The target is a YqeG family HAD IIIA-type phosphatase from a Clostridiaceae bacterium.

Target sequence: MKGGDYLILSKNLIPDRVVQKVSEFPFQEWKEKGYAFAFLDLDNTISKDRATEPDEYSFEVIRLIRTAGFQPCLVSNAKSSRSAAFATSLGIPFIDYAGKPSPKGVFRAIQIMNANKERCIMFGDQIFTDILAAKRAGIMAVLVEPYDKKEIFYVRLKRIPEWIIRNIYGF

Starting minibinder sequence: MSYADRLIADNADALAASPEARRALLDEAARHAGDPDLVVKIPNTERTHRAVEAFRDRNPDLSASIGGTPADPDTFSVFLDFA

In silico complex, binder last:
Amino acid sequence: MKGGDYLILSKNLIPDRVVQKVSEFPFQEWKEKGYAFAFLDLDNTISKDRATEPDEYSFEVIRLIRTAGFQPCLVSNAKSSRSAAFATSLGIPFIDYAGKPSPKGVFRAIQIMNANKERCIMFGDQIFTDILAAKRAGIMAVLVEPYDKKEIFYVRLKRIPEWIIRNIYGF
Amino acid sequence: MSYADRLIADNADALAASPEARRALLDEAARHAGDPDLVVKIPNTERTHRAVEAFRDRNPDLSASIGGTPADPDTFSVFLDFA
Repeated sequence: MKGGDYLILSKNLIPDRVVQKVSEFPFQEWKEKGYAFAFLDLDNTISKDRATEPDEYSFEVIRLIRTAGFQPCLVSNAKSSRSAAFATSLGIPFIDYAGKPSPKGVFRAIQIMNANKERCIMFGDQIFTDILAAKRAGIMAVLVEPYDKKEIFYVRLKRIPEWIIRNIYGF
Repeated sequence: MSYADRLIADNADALAASPEARRALLDEAARHAGDPDLVVKIPNTERTHRAVEAFRDRNPDLSASIGGTPADPDTFSVFLDFA
């Protein structure tokens, strides 16, 4: 593989960290480094794919984030009221129809949170939407393994290009 | 005619399902003509959510996000990108 051209073209596809679950991220360590805002994808990040309501894990993640002194915000491509209803149930801010991998939804989250990008961390399970959007926005990006391994066929098909990227760059 | 004026003329009916949303959008667009990002605060009601959804369906090439916070539960922000 030719490193120079791939590295330039692929830099926004490389997460800053990879964790199995959001709850396993060392929030306290990063709080001490000045981070304070956690932007969360919905599906397979804090909920099962296409879930309509938060589950016990969803609430636990929000509790852990807040206990560490972070402020959470939901940043989802989900349309209509599903994202808003989910965020209302969790008692957190949200941006819906974010248009990831465009960074615009991330910038809008920074704005409603009164944040700055240097203090923000994006968590998501998809390289070509979540990681790419975060890296284009200039914020720290954490790749999360899928919460629900029983994904619909369409989502599983997207995993093939992600697998290739992960193997090329060893993450 | 500016991009904002054309957008208002072409899409005002999609937001007219809420008179408050339509008035807010038209007032904001007039103040910020040429601004690539427009933010409008509107009532957080089922009617206004449906109005924004209908607007999105009619304008798939226009970026329109809704944002909300628990601190302002009665309103939400609509982010429009006219660029």

All structures and binding effects here are model predictions, so experiments might show something different.

## Round 1: positions 80 and 81

Each round mutates the parent, the best binder so far, initially the starting design. This one changes L to D at position 80 and D to Y at position 81, in the third strand. L80 grazes target R108, while D81 packs against target K104 and forms a salt bridge with it.

Predicted binding is much weaker, with no reliable pose. Losing the charge pair is a plausible cause, but either mutation could be responsible. The parent stays.

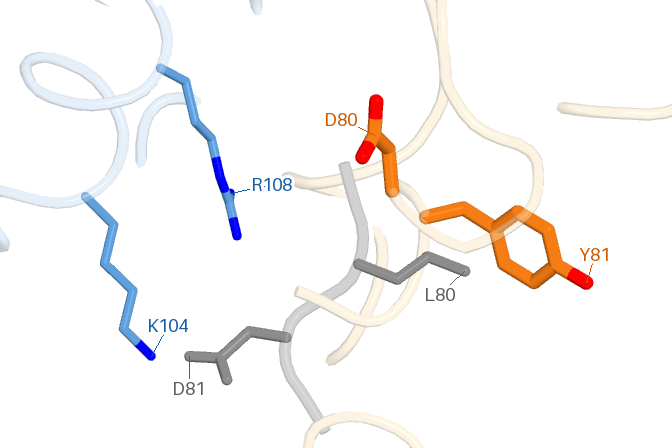
L to D at position 80 and D to Y at position 81, overlaid on the parent's pose near target K104 and R108, with old side chains gray, new ones orange and target residues blue. In every panel, a dashed line is a polar contact in that particular model; a bond that most other predictions lack is treated as absent in the text.

## Round 2: positions 53 and 64

The mutations are E to K at position 53, in the third helix, and A to D at position 64, in the second strand. E53 hydrogen-bonds to the backbone of target S81, and A64 brushes target Y97.

The pair is predicted to destabilize the complex severely, leaving the pose uncertain. Lysine cannot accept a hydrogen bond as glutamate does, and aspartate suits strands poorly, so both are suspects.

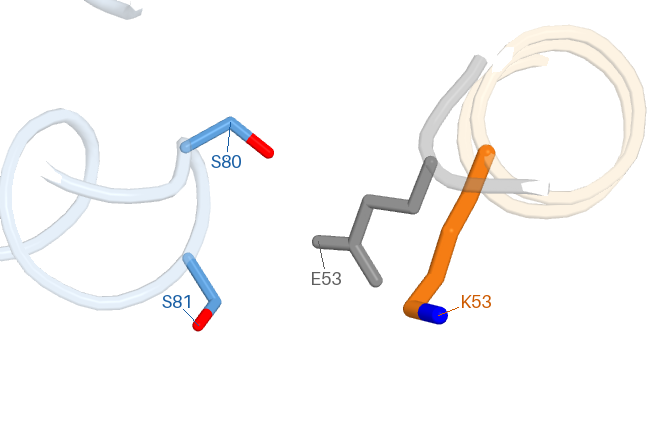
E to K at position 53, with target S80 and S81.

## Round 3: positions 66 and 79

This round combines I to D at position 66 with F to Y at position 79. I66, in the second strand, packs against target F94 and hydrogen-bonds through its backbone to target D96. F79, in the third strand, rests on target I95, R108 and I112.

Predicted affinity decreases sharply, and no dependable pose emerges. Both mutations add polarity to hydrophobic contacts, and the aspartate may also repel target D96.

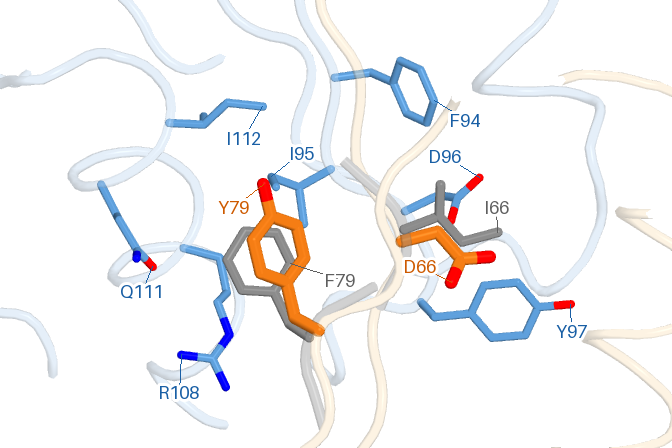
I to D at position 66 and F to Y at position 79, with target F94 to Y97, R108, Q111 and I112.

## Round 4: position 67

The single mutation is G to V at position 67. G67 lightly touches target F94 and I95, and lies between binder I66 and G68, whose backbones pair with the target's strand.

The predicted effect is strongly negative, and the binder cannot be placed with confidence. A branched side chain probably crowds a spot where the two backbones need to sit close.

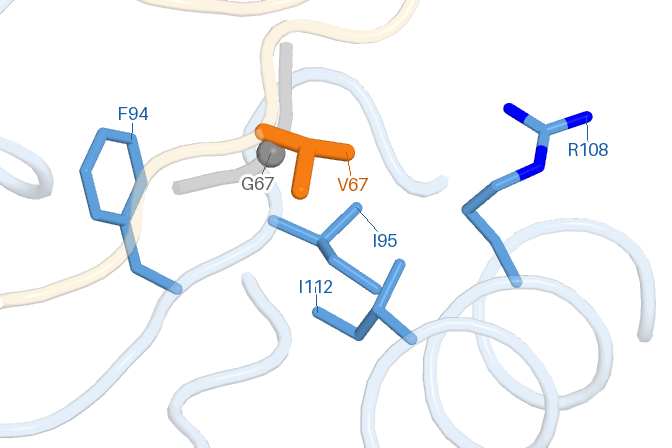
G to V at position 67, with target F94, I95, R108 and I112.

## Round 5: position 67

Next comes G to E at position 67, replacing the same glycine beside target F94 and I95.

Predicted binding is weaker, though less drastically than with valine. E67 packs against target I95 and R108 and forms a salt bridge with R108. However, binder S63 and S65 lose their hydrogen bonds to R108, with S63 turning to target K104, and binder T69 leaves target P93. The flexible glutamate seems to fit only by disrupting its neighbors, so the parent stays.

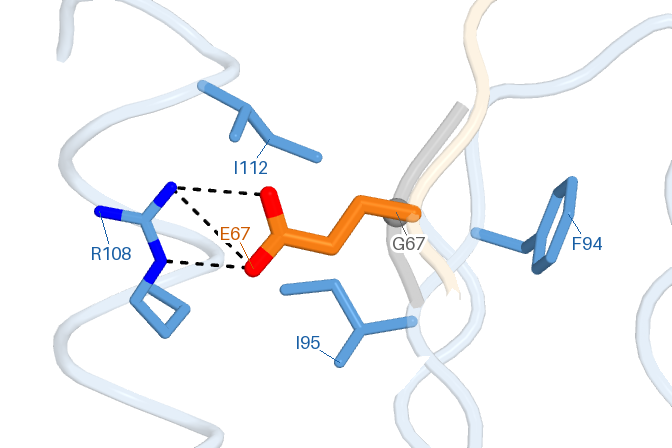
G to E at position 67, with target F94, I95, R108 and I112.

## Round 6: positions 66 and 79

Here the mutations are I to V at position 66 and F to L at position 79. I66 contacts target F94 and D96, and F79 covers target I95, R108 and I112.

Predicted affinity decreases greatly, with no trustworthy pose. Both replacements are hydrophobic but smaller, which suggests that size and shape matter at one or both sites.

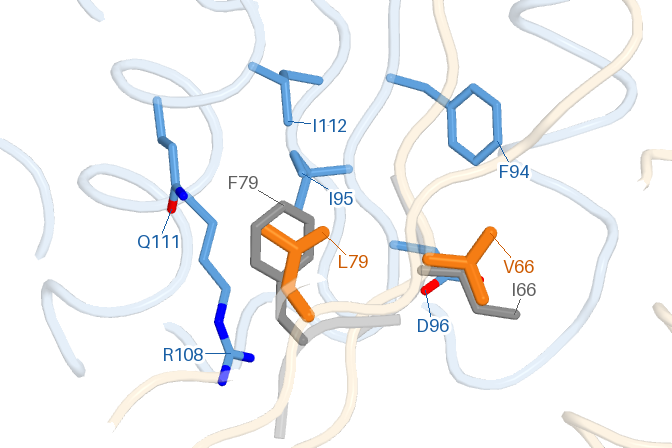
I to V at position 66 and F to L at position 79, with target F94, I95, D96, R108, Q111 and I112.

## Round 7: positions 66 and 80

I to N at position 66 comes with L to E at position 80. I66 lies against target F94 and pairs with target D96, whereas L80 only skims target R108.

Together they are predicted to destabilize the complex badly, and the pose is unresolved. Asparagine may weaken both the packing and the strand pairing, but its share cannot be separated from the glutamate's.

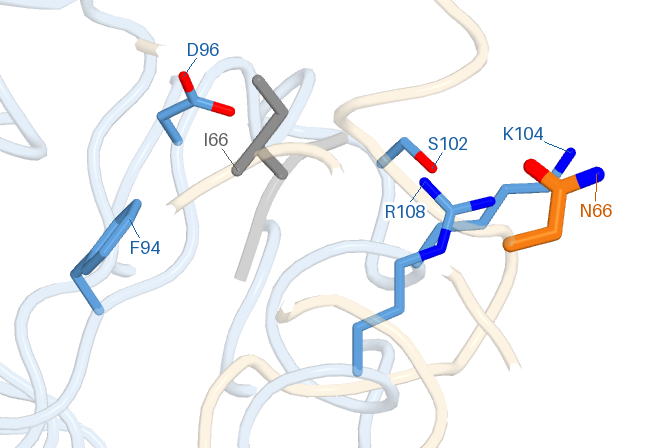
I to N at position 66, overlaid on the parent's pose, with target F94, D96, S102, K104 and R108.

## Round 8: positions 28 and 49

The mutations are E to A at position 28, in the second helix, and H to R at position 49, in the third. E28 has no lasting contact with the target, and H49 grazes target A84.

Predicted binding is stronger, and this variant becomes the parent. A28 stays clear of the target, R49 brushes target S80, and binder S63 gains a backbone hydrogen bond to target R108. These small shifts do not clearly explain the gain or show which mutation supplies it.

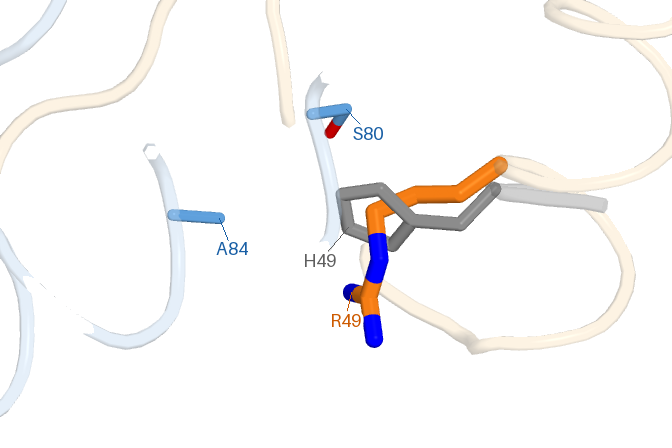
H to R at position 49, with target S80 and A84.

## Round 9: positions 64 and 67

A to Y at position 64 joins G to V at position 67, both in the second strand. A64 lightly contacts target Y97 and R108, and G67 just reaches target F94, I95 and I112.

The predicted effect is heavily negative, without a credible pose. Valine alone did the same in round 4, so crowding at position 67 may be explanation enough.

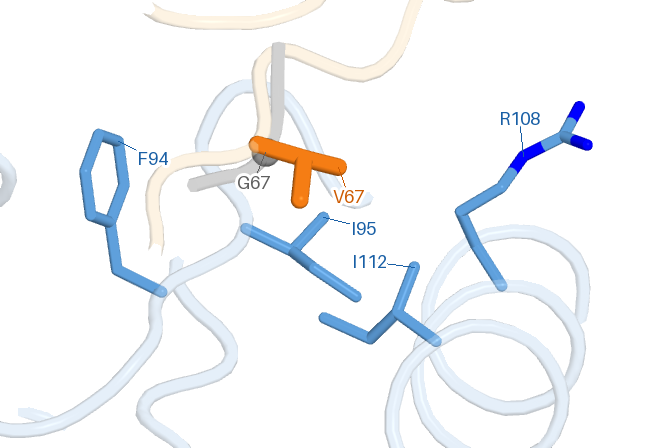
G to V at position 67, with target F94, I95, R108 and I112.

## Round 10: position 56

This round makes one mutation, R to L at position 56, in the third helix. In the current parent R56 packs against target Y97 and no longer shows the salt bridge to target D96 that it has in the starting design.

Predicted affinity increases, giving a new parent. L56 still packs against target Y97, and neighboring binder D57 gains a hydrogen bond to that tyrosine. A compact, nonpolar side chain probably suits the ring better and may leave room for D57 to reach it.

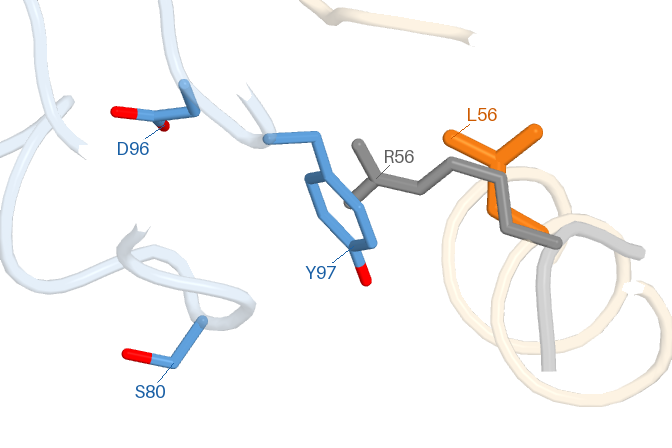
R to L at position 56, with target S80, D96 and Y97.

## Round 11: positions 66 and 79

The mutations are I to Y at position 66 and F to N at position 79. I66 now packs against target Y97 while still pairing with target D96. F79 sits on target I95, R108 and I112.

Predicted binding is far weaker, and no convincing pose is found. Tyrosine may be too bulky at position 66, or asparagine too small and polar to cover the hydrophobic patch at position 79.

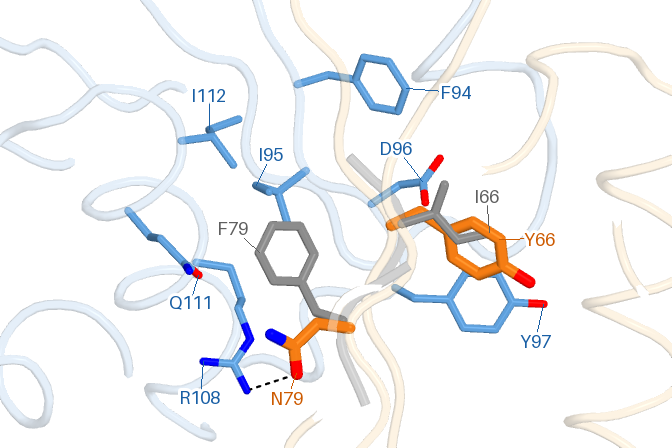
I to Y at position 66 and F to N at position 79, with target F94 to Y97, R108, Q111 and I112.

## Round 12: positions 57 and 66

D to V at position 57 is paired with I to S at position 66. D57 hydrogen-bonds to target Y97, and I66 packs against that ring and pairs with target D96.

The predicted effect is negative, so the parent stays. V57 trades the hydrogen bond for packing. S66 keeps the backbone pairing and adds hydrogen bonds to target S80 and D96, but leaves Y97. Binder E53 also loses its packing on Y97, and binder S63 a hydrogen bond to target R108. The new polar contacts apparently cannot repay these losses.

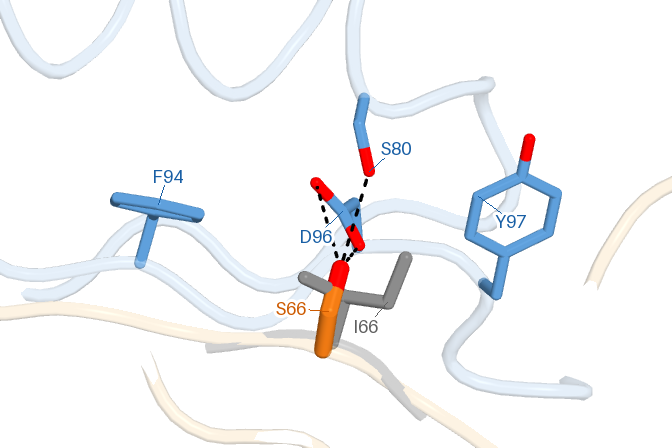
I to S at position 66, with target S80, F94, D96 and Y97.

## Round 13: position 49

The mutation is R to Y at position 49. In the current parent, R49 forms a salt bridge with target D96.

Predicted affinity is essentially unchanged, and the parent is kept. Y49 hydrogen-bonds to target D96 and packs against target S81, while binder E53 comes off target Y97. The exchanges seem to balance, suggesting that a positive charge is optional here.

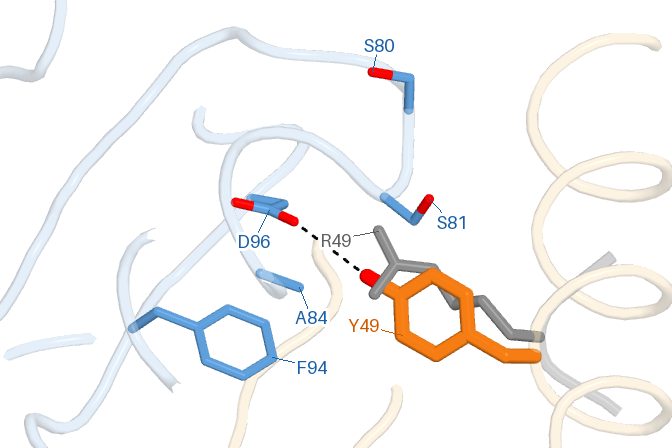
R to Y at position 49, with target S80, S81, A84, F94 and D96.

## Round 14: position 39

V to F at position 39 alters the first strand, where V39 makes glancing contact with target Q111.

The predicted effect is about neutral, so the mutation is not carried forward. F39 also only grazes Q111, and binder T69 loses its packing on target I112. The larger ring appears to find no useful surface at this edge.

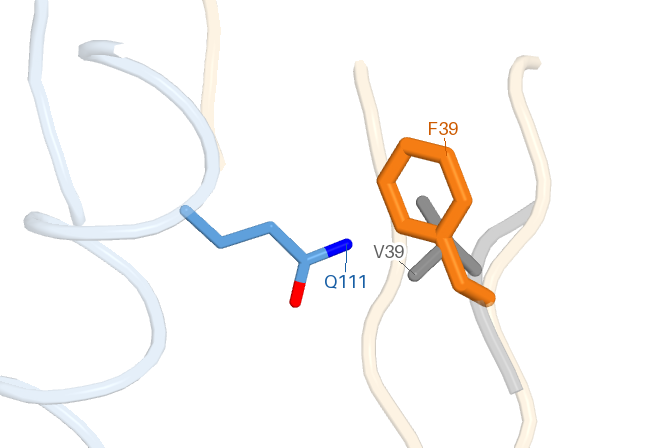
V to F at position 39, with target Q111.

## Round 15: positions 56 and 67

This round tries L to Q at position 56 and G to L at position 67. L56 rests against target Y97, and G67 skims target F94, I95 and I112.

Predicted affinity decreases steeply, and the pose becomes unreliable. Leucine at position 67 probably crowds the strands, although a more polar neighbor for target Y97 could contribute.

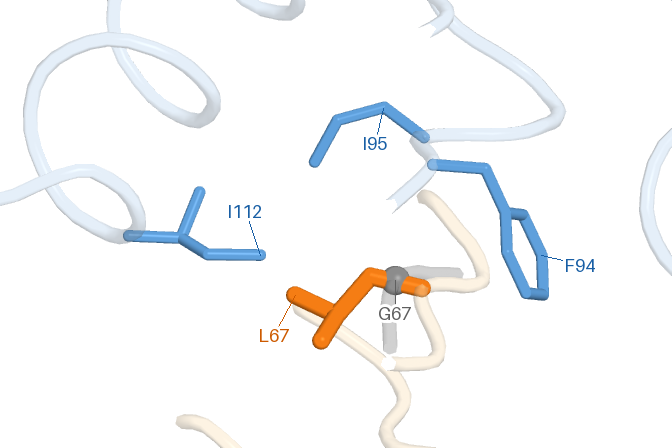
G to L at position 67, with target F94, I95 and I112.

## Round 16: position 66

I to V at position 66 is now made alone. I66 pairs with the backbone of target D96 and packs against target Y97.

Predicted binding is weaker, and the parent stays. V66 keeps both contacts, but binder E53 leaves target Y97 and binder S63 loses its hydrogen bonds to target R108. Binder D37 gains a salt bridge to R108, and binder A64 a backbone hydrogen bond to target K104. The shorter side chain may let the binder settle differently. The larger drop in round 6 hints that leucine at position 79 carries its own cost, though the parents differ.

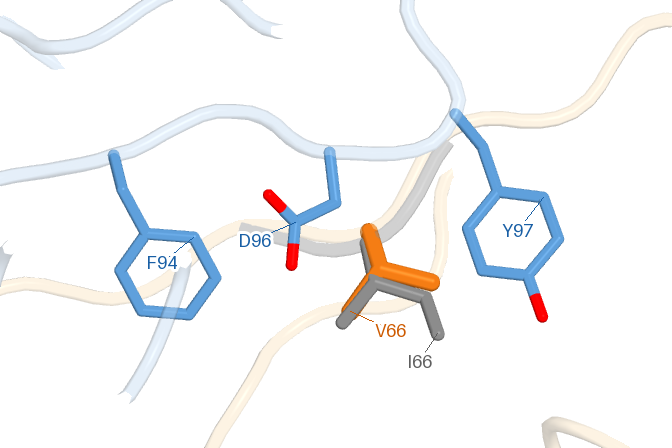
I to V at position 66, with target F94, D96 and Y97.

## Round 17: positions 63 and 67

The mutations are S to F at position 63, in a loop, and G to P at position 67. S63 hydrogen-bonds to target R108 through its side chain and backbone, and G67 lightly touches target F94, I95 and I112.

They are predicted to destabilize the complex greatly, with no firm pose. Phenylalanine removes the bonding hydroxyl and proline likely distorts the strand, so either could account for this.

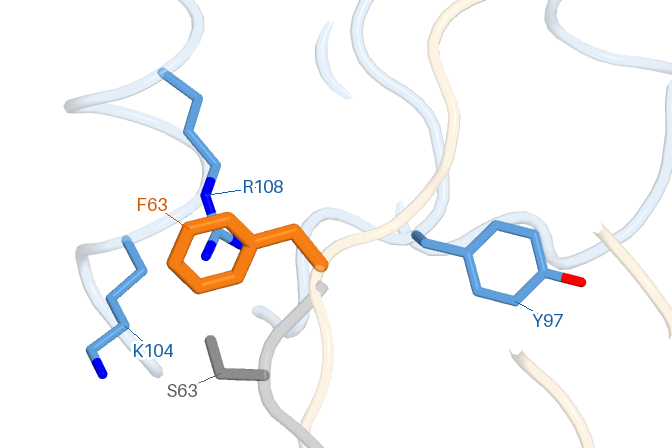
S to F at position 63, overlaid on the parent's pose, with target Y97, K104 and R108.

## Round 18: positions 11 and 30

N to L at position 11, in the first helix, comes with A to E at position 30, in the second. Neither original residue has a persistent contact with the target.

The predicted effect is positive, and both mutations are kept. L11 and E30 also stay off the target, so contacts do not explain the gain. An effect on the binder's own fold is possible.

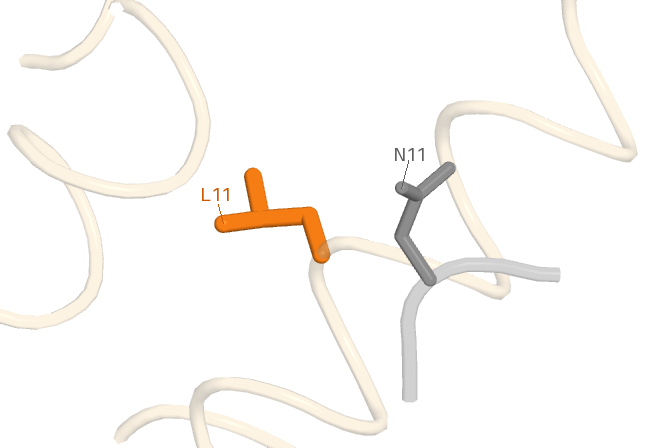
N to L at position 11, with the old binder overlaid on the new pose and no target residue near enough to draw.

## The resulting design

The round 18 variant is the best overall, with a confidently modelled interface and predicted binding much stronger than at the start. It carries N to L at position 11, E to A at position 28, A to E at position 30, H to R at position 49 and R to L at position 56.

Final sequence: MSYADRLIADLADALAASPEARRALLDAAERHAGDPDLVVKIPNTERTRRAVEAFLDRNPDLSASIGGTPADPDTFSVFLDFA

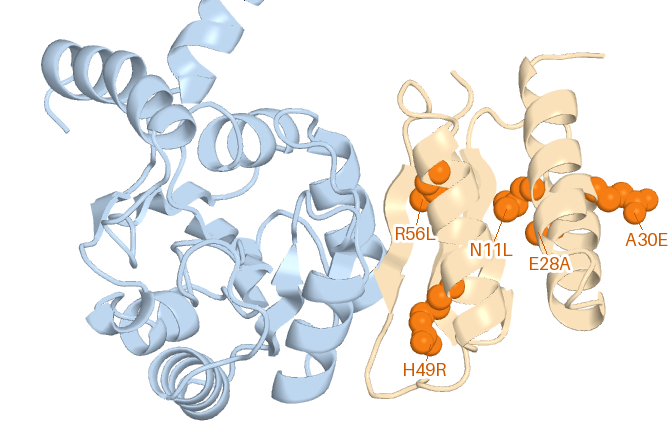
The whole final complex, with the target pale blue, the binder pale orange and side chains that differ from the start as orange spheres.

## What the target wants

The predictions favor a binder strand lying close along target F94 to D96, held by backbone hydrogen bonds from binder I66 and G68. They favor isoleucine at position 66, where even valine costs predicted affinity, and glycine at position 67, where every variant with a side chain fares worse. Just beyond the strand, binder T69 and P70 cover target G91 to P93 and I112.

Around target Y97, they favor nonpolar packing from binder L56 and I66, with a hydrogen bond from D57. Binder position 49 accepts arginine or tyrosine, either of which can engage target D96.

On the target's helix, the favored design offers R108 the small hydroxyl side chains of S63 and S65, lays aromatic F79 over I95 and R108, and meets K104 with acidic D81. Positions 63, 79 and 81 are mutated only in pairs, so their individual requirements are less certain.

The predictions argue against adding bulk at binder position 67, shrinking position 66 or making it polar, and gaining new salt bridges at the expense of the serine hydrogen bonds to target R108.